A binder for this site has to cover greasy helical side chains while accommodating the lysine, arginine and carboxylates that lie among them, since a charge taken out of water needs a partner. The target is the toxin HicA from Burkholderiales, and the binder is a nanobody. All structures and binding outcomes here come from computational prediction, and none is measured.

Target sequence: MANIVKVLAQMESSPGGVRFADLVSVCEHFFGAARQSGSSHAVFKTPWAGDPRVNIQNDKGKAKAYQVRQVLQAIAKLKGQGNEL

Starting nanobody: QVQLVESGGGLVQAGGSLRLSCAASGFSVSTYTMAWFRRAPGKEREFVAAILGLIGVTFYTDSVKGRFTISRDHAKNTVSLQMNSLRPEDTAVYYCATILGRDEDDYWGQGTRVTVSA

Structure prediction before any mutation:
Amino acid sequence: MANIVKVLAQMESSPGGVRFADLVSVCEHFFGAARQSGSSHAVFKTPWAGDPRVNIQNDKGKAKAYQVRQVLQAIAKLKGQGNEL
Amino acid sequence: QVQLVESGGGLVQAGGSLRLSCAASGFSVSTYTMAWFRRAPGKEREFVAAILGLIGVTFYTDSVKGRFTISRDHAKNTVSLQMNSLRPEDTAVYYCATILGRDEDDYWGQGTRVTVSA
Repeated sequence: MANIVKVLAQMESSPGGVRFADLVSVCEHFFGAARQSGSSHAVFKTPWAGDPRVNIQNDKGKAKAYQVRQVLQAIAKLKGQGNEL
Repeated sequence: QVQLVESGGGLVQAGGSLRLSCAASGFSVSTYTMAWFRRAPGKEREFVAAILGLIGVTFYTDSVKGRFTISRDHAKNTVSLQMNSLRPEDTAVYYCATILGRDEDDYWGQGTRVTVSA
């Protein structure tokens, strides 16, 4: 739990610095096991149709900043706290 | 200079309630992820609750879900922990923290003691 909170804090403050493996861990915590995964990407099921989707790509060990932001939006939606970002 | 000062600890009977407060200075509580941790005697510090700085999403350890509520007050620059239905296992020193990220040092308060008697 404490590690997930630290990664979430980094996702907000420095999305371009987030490691792919860390983002996978966050996604698994909130959305469960990846629907599809490999060394280059992971796809997670959401309880809604359409956007935001939770698809993340490994860019030389880092996550892509825009996908980190998409995951934050998905987490906010999952917890019912809106798109106030 | 960044400071975090916890208050509101004390002795309470099981089933009772207590509200902890954390006054922040040197930064805004809406800028960073704010969290509560606790340390029971002879145990390691454990995560209790957090509120994210930007999206404001809240998280709780399973043993406190439905009983504890984290909130923040921008006007007073405080973070609070409302603790309801307290149990003896909630007895600990409670720490307020600012969580800066994976590779950054966090800021910690000195703690406030909560004792829950049977």

Numbering is sequential along each chain and follows no antibody scheme. At the start, the binder's CDR2 lies against target Val5, Leu8 and the helix bearing Leu72 and Lys79, and its backbone hydrogen-bonds to target Glu12. Framework phenylalanines cover the target's N-terminus, and CDR3 reaches target Lys6 and Asp22. Each mutant is built on the running best, initially this design, and every swap is in the binder.

The first mutant is A50V+T58L+F59W, all in CDR2. Ala50 touches target Val5, the Thr58 backbone bonds to target Lys79, and Phe59 rests against target Leu8, Phe30 and Lys79. Assuming the binder acquires these swaps, the complex is predicted to be less stable, so the starting design stays. Trp59 spreads over target Ile4, Val5, Leu8, His29 and Phe30, but Val50 only grazes Val5, and the Leu58 backbone bonds to target Gln81 instead. The added bulk may shift how CDR2 sits, though no single swap can be blamed.

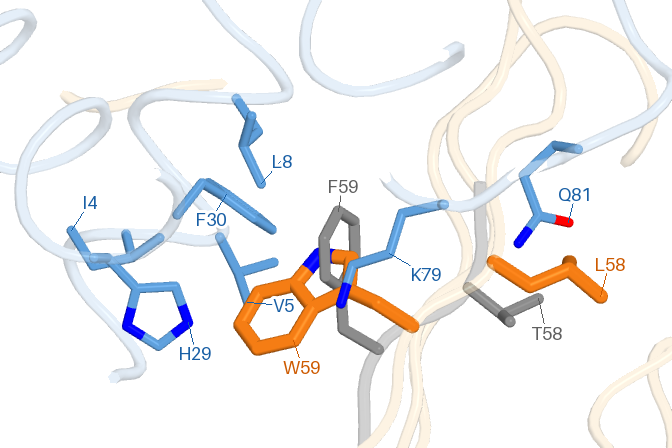
F59W and T58L near target Ile4, Leu8, Phe30, Lys79 and Gln81, with old side chains gray, new ones orange and target residues blue. Only one of the repeated predictions is pictured each time, with dashes for its possible hydrogen bonds; the text counts only contacts that most of the models share.

R102Y changes a CDR3 arginine that forms a salt bridge with target Asp22 and lies near target Arg19. Taken alone, this mutant is predicted to bind more tightly, and it becomes the running best. Tyr102 lies against target Val7, Gln10 and Arg19 and hydrogen-bonds to Asp22 and the Arg19 backbone, while its own backbone bonds to Gln10. The backbones of binder Leu100, Gly101 and Glu104 now engage target Lys6. Tyrosine probably relieves charge repulsion while still giving Asp22 a partner.

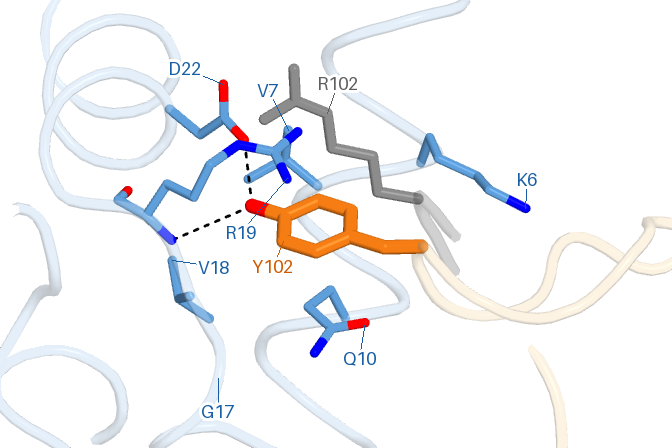
R102Y near target Val7, Gln10, Arg19 and Asp22.

L54F+I99E alters CDR2 Leu54, which meets target Glu12 through side chain and backbone, and CDR3 Ile99, which touches target Val5 and Lys6. On this prediction, the pair would make binding far weaker, and it is dropped. No reliable bound arrangement emerges, so there are no contacts to interpret. A carboxylate beside Val5 could be costly, but that is conjecture.

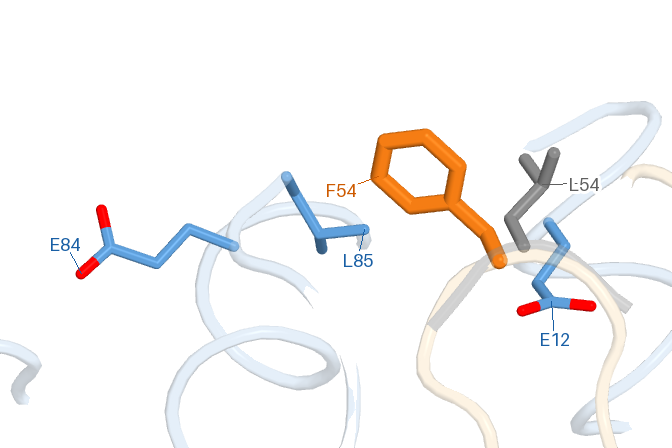
L54F near target Glu12, Glu84 and Leu85.

I99W+L100D replaces the same isoleucine and its neighbor Leu100, whose backbone bonds to target Lys6. The mutant is predicted to be strongly affinity-lowering and is set aside. Trp99 still touches target Val5 and Lys6, but Asp100 finds no lasting partner, Gly101 loses its bond to Lys6, and Tyr102 leaves target Val7. Either the bulk or the new charge may displace CDR3.

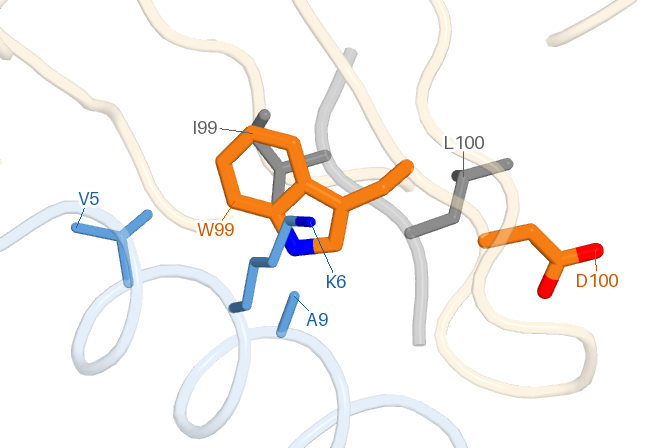
I99W and L100D near target Val5, Lys6 and Ala9.

I99F changes only the isoleucine over target Val5 and Lys6. Assuming the binder acquires it, the modelled complex is less stable, so Ile99 stays. Phe99 merely brushes target Lys6 and Ala9. Binder residues 100, 101 and 104 lose their backbone bonds to Lys6, with Leu100 turning to target Ser13. A ring here seems to disturb the seating of the loop that follows.

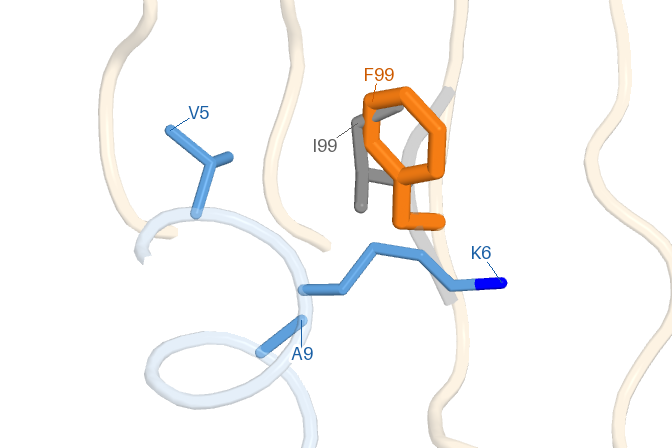
I99F near target Val5, Lys6 and Ala9.

L52I+G53R falls in CDR2, where Leu52 touches target Leu8 and Glu12 and the Gly53 backbone bonds to Glu12. This mutant is expected to bind more tightly than the running best, and both swaps are carried forward. Ile52 covers target Val5 and Leu8. Arg53 keeps the backbone bond, lies along Glu12 and adds a hydrogen bond to that residue's backbone. The gain plausibly comes from matching hydrocarbon to hydrocarbon and holding Glu12 more fully, though the contributions cannot be separated.

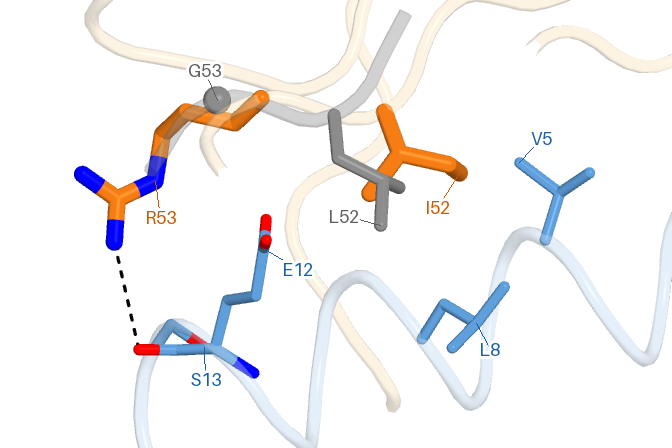
L52I and G53R near target Val5, Leu8, Glu12 and Ser13.

I52V+Y102K shortens the residue over target Val5 and Leu8 and replaces the tyrosine bonded to target Gln10, Arg19 and Asp22. On this prediction, binding would be much weaker, and neither swap is kept. Val52 reaches only Leu8, while Lys102 gives up the tyrosine's bonds and brings a positive charge near Arg19. Lost contact and repulsion probably both contribute.

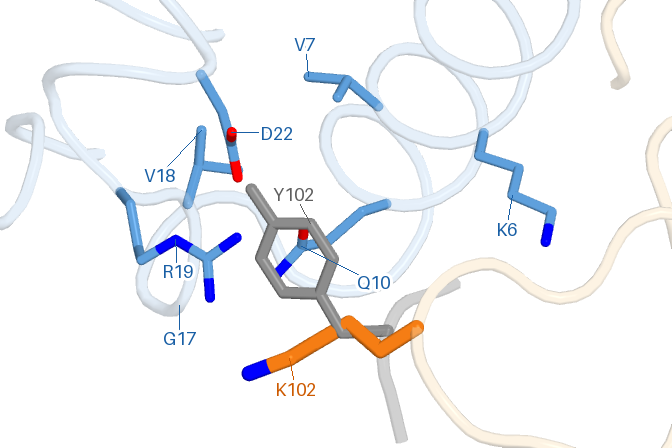
Y102K near target Gln10, Arg19 and Asp22.

V57I enlarges a CDR2 valine that touches target Phe30 and Lys79. The mutant is predicted to be roughly affinity-preserving, and the running best keeps Val57. Ile57 meets the same residues, so the extra carbon appears to be tolerated without adding anything.

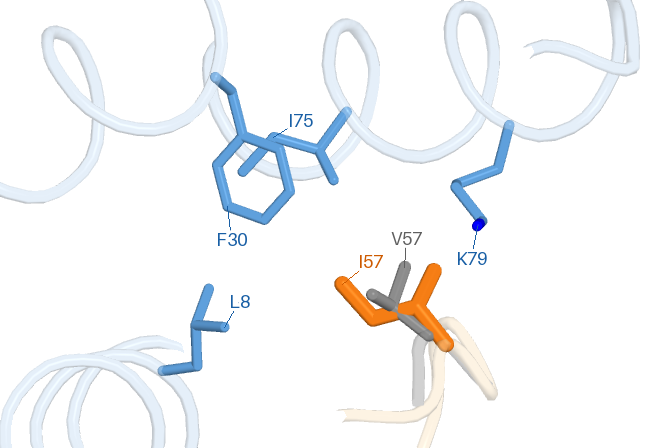
V57I near target Leu8, Phe30, Ile75 and Lys79.

L54I+I99V+Y102L changes the leucine on target Glu12, the isoleucine on target Val5 and Lys6, and the tyrosine at target Asp22. Assuming the binder acquires all three, the computed complex is less stable, and they are discarded. Ile54 and Val99 keep their predecessors' contacts, whereas Leu102 rests on target Lys6 and Val7 without hydrogen bonds. That loss is the likeliest cause, although Arg53 also releases the Glu12 backbone.

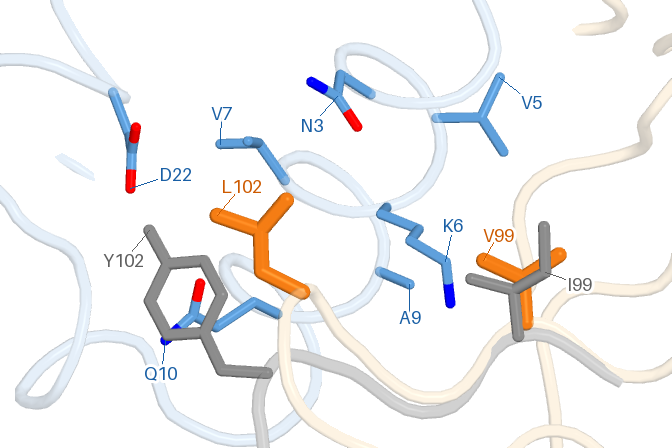
Y102L and I99V near target Val5, Lys6, Val7, Gln10 and Asp22.

Y102A+D106E removes the ring lying on target Gln10, Arg19 and Asp22 and lengthens a CDR3 aspartate that just reaches target Lys6. By prediction, this mutant may well bind less tightly than the running best, which stands. Glu106 forms a salt bridge with Lys6, but Ala102 makes no persistent contact and Gly101 loses its Lys6 bond. The ion pair apparently cannot make up for these losses.

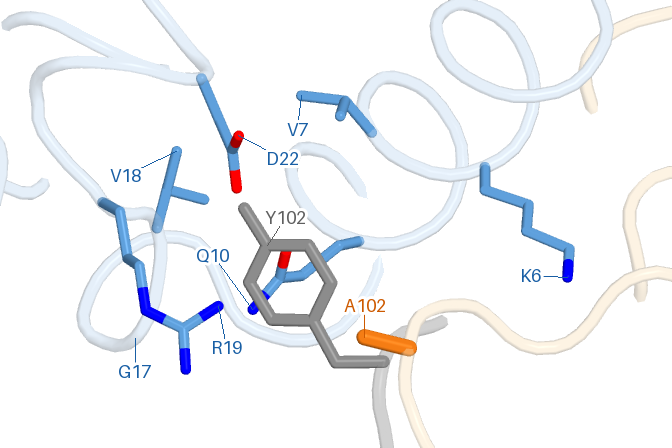
Y102A near target Lys6, Gln10, Arg19 and Asp22.

G101L adds a side chain to the CDR3 glycine whose backbone bonds to target Lys6. On this prediction, it would make binding far weaker, so glycine stays. Leu101 touches target Ala9, Gln10 and Ser13, but Arg53 loses its hydrogen bonds to target Glu12, and Tyr102 its backbone bond to Gln10. Glycine likely permits a close approach or backbone shape on which both loops depend.

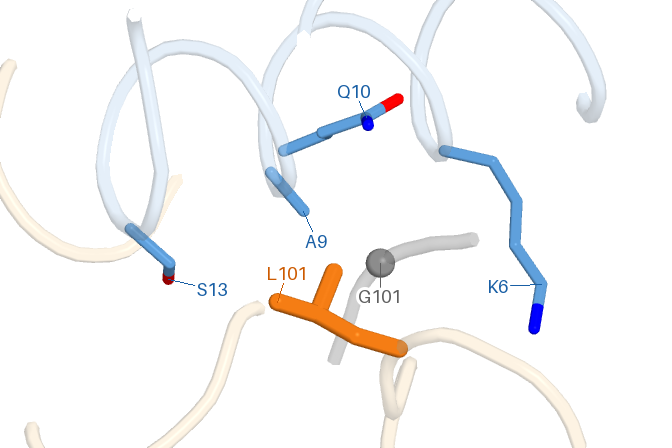
G101L near target Lys6, Ala9, Gln10 and Ser13.

I52L+G101N+Y102R changes that glycine along with Ile52, on target Val5 and Leu8, and Tyr102, on target Gln10, Arg19 and Asp22. The mutant is computed to be strongly affinity-lowering and is not kept. Leu52 returns to target Leu8 and Glu12, Asn101 bonds to target Ser13, and Arg102 regains both the Asp22 salt bridge and its closeness to Arg19. Losing glycine and tyrosine probably explains much of this, in line with the single swaps at those positions.

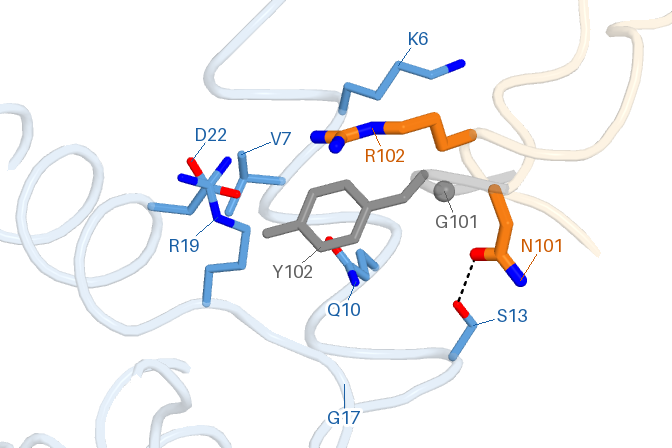
Y102R and G101N near target Lys6, Ser13, Arg19 and Asp22.

L54S+I99V+Y102R trims the side chains on target Glu12 and on target Val5 and Lys6, and replaces the tyrosine at target Asp22. With these swaps, the complex is predicted to be far less stable, and the running best is unchanged. Val99 holds its contacts, Ser54 keeps only the backbone bond, and Arg102 just skims target Lys6 and Gln10. Thinner contact in both loops is the probable cost.

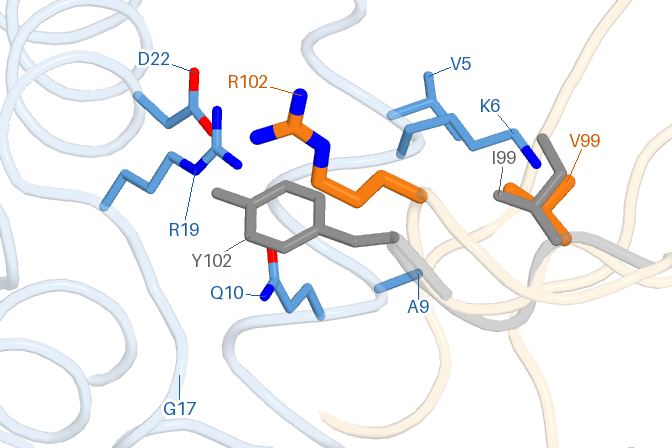
Y102R and I99V near target Val5, Lys6, Gln10 and Asp22.

F59I+I99W replaces Phe59, which now spans target Met1, Ile4, Val5, Leu8, His29 and Phe30, and Ile99, on target Val5 and Lys6. This mutant is expected to bind much less tightly than the running best and is dropped. Ile59 retains only Phe30. Trp99 keeps its partners, but Ile52 leaves Val5 and Ile55 leaves target Ile75. Bulk at 99 is again suspect, though reduced CDR2 contact may also matter.

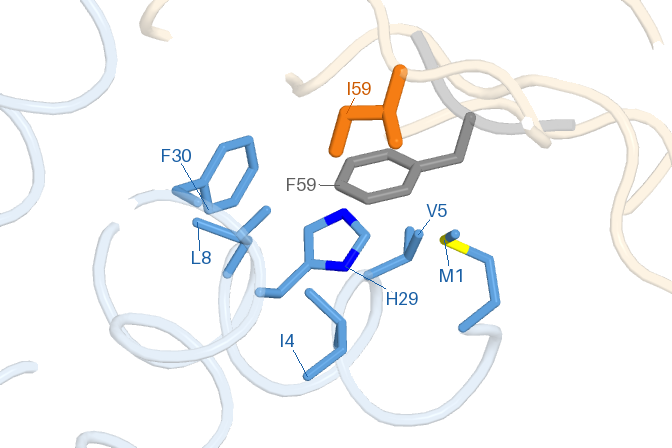
F59I near target Met1, Ile4, Val5, Leu8, His29 and Phe30.

I99L+G101L alters two CDR3 residues that meet target Lys6, one by side chain and one by backbone. On this prediction, binding would be far weaker, and both swaps are discarded. The binder cannot be placed with confidence, so contacts offer no explanation, although the earlier result for G101L suggests that it could suffice.

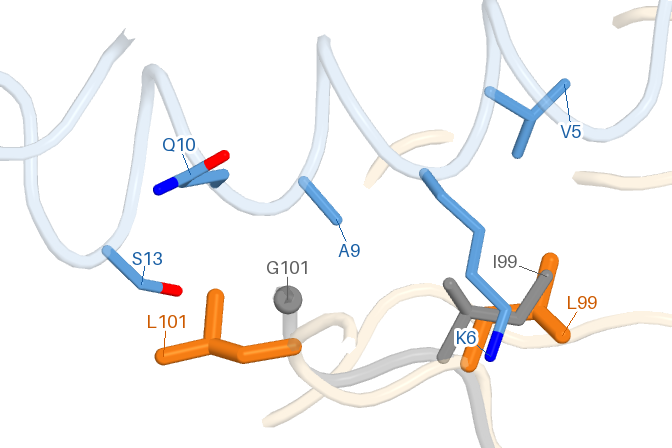
G101L and I99L near target Val5, Lys6, Ala9, Gln10 and Ser13.

L54E+Y102S replaces the leucine against target Glu12 and the tyrosine against target Gln10, Arg19 and Asp22. The mutant is predicted to be affinity-lowering and is left behind. Glu54 keeps the backbone bond but sets its carboxylate near Glu12, and Ser102 has no stable partner. Repulsion may contribute, and serine seems too short to put its hydroxyl where tyrosine does.

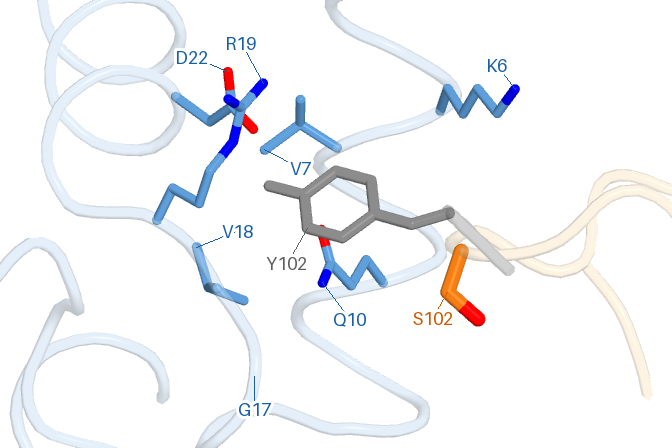
Y102S near target Gln10, Gly17, Arg19 and Asp22.

F59Y+D106S adds a hydroxyl to the ring between the target's first helix and its His29 and Phe30, and removes the carboxylate loosely touching target Lys6. Assuming the binder acquires both, the modelled complex is less stable, so neither is adopted. Tyr59 preserves the ring's contacts and hydrogen-bonds to His29, while Ser106 and Gly101 disengage from Lys6. The cost may lie in leaving that lysine less well partnered or in partly burying the new hydroxyl.

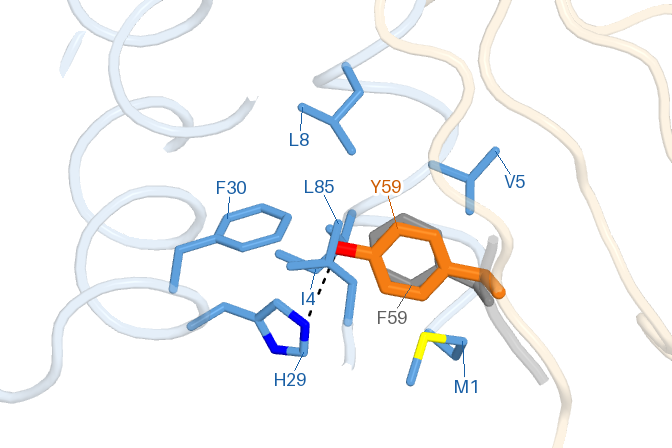
F59Y near target Ile4, Val5, Leu8, His29 and Phe30.

F59V+L100Y+E104Y changes the same phenylalanine, along with Leu100, which brushes target Ala9 and Ser13, and CDR3 Glu104, which now has no regular partner. This mutant is predicted to bind more tightly and becomes the running best. Val59 touches only target Met1 and Val5, Tyr100 rests on Ser13 and bonds to it through the backbone, and Tyr104 grazes target Gln10 and Ser14. Tyr102 gains contact with target Lys6 and Val7 and a bond to the Gly17 backbone, although Ile52 and Ile99 leave Val5 and Gly101 loses its Lys6 bond. A reseated CDR3 may outweigh those losses, but no swap can take the credit alone.

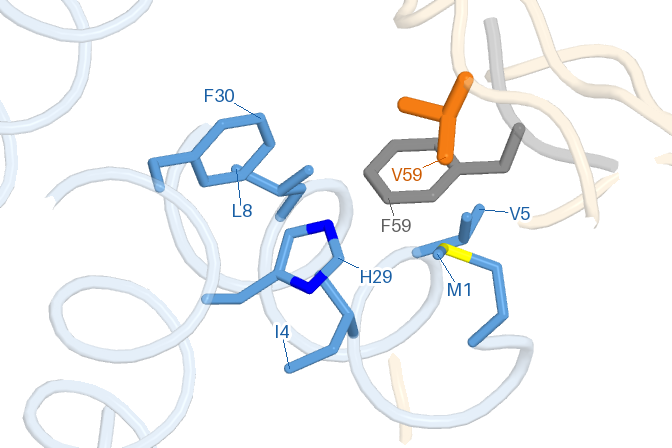
F59V near target Met1, Val5, Leu8 and Phe30.

T33Y+R53K+Y100D involves all three loops. CDR1 Thr33 lightly touches target Val5, Ala9 and Glu12, Arg53 holds Glu12, and Tyr100 lies on target Ser13. On this prediction, the swaps would make binding far weaker, and they are dropped. The modelled complex is too uncertain to show why. Crowding at 33 and an acid near Glu12 are both possibilities.

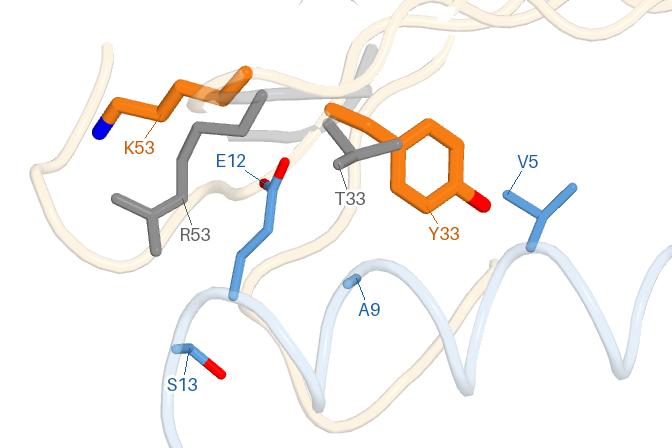
T33Y and R53K near target Val5, Ala9, Glu12 and Ser13.

The overall best design carries L52I+G53R+F59V+L100Y+R102Y+E104Y. It is predicted to bind far better than the start, and its interface is modelled with confidence.

Final nanobody: QVQLVESGGGLVQAGGSLRLSCAASGFSVSTYTMAWFRRAPGKEREFVAAIIRLIGVTVYTDSVKGRFTISRDHAKNTVSLQMNSLRPEDTAVYYCATIYGYDYDDYWGQGTRVTVSA

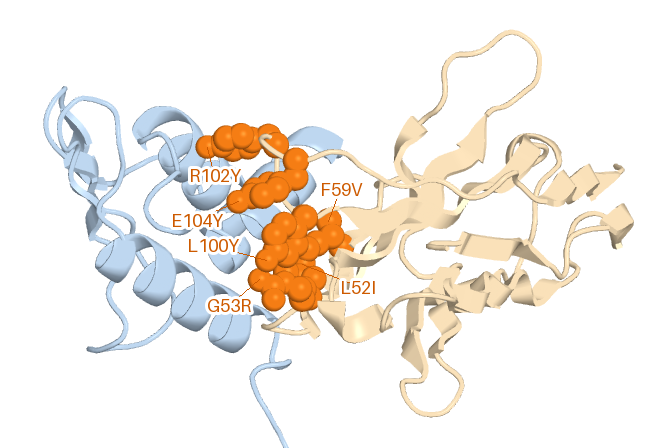
The whole final complex, with the target pale blue, the binder pale orange and the side chains that differ from the start as orange spheres.

The predictions favor a binder that covers the target's helices with nonpolar side chains and meets its polar groups largely through hydrogen bonds. Binder Phe47, Ala50, Ile52 and Val59 cover target Met1, Val5 and Leu8, while Ile55 and Val57 lie on the helix around target Ile75, with isoleucine serving about equally at 57. Position 59 need not be aromatic, at least alongside Tyr100 and Tyr104. The backbone of binder residues 53 to 55 holds target Glu12, supported by the side chains of Arg53 and Leu54.

In CDR3, the clearest predicted preferences are isoleucine at 99, glycine at 101 and tyrosine at 102, whose neutral ring and hydroxyl can reach target Asp22 without repelling Arg19. Binder Tyr100, Asp103 and Asp106 add contacts to target Ser13, Gln10 and Lys6, respectively. The predictions disfavor a ring at 99, a side chain at 101, and positive, small or aliphatic residues at 102. Acids at 54, 99 and 100 also look unfavorable, though they appear only alongside other swaps. A new contact seems worth little here if it pulls the loops away from the hydrogen bonds they already make.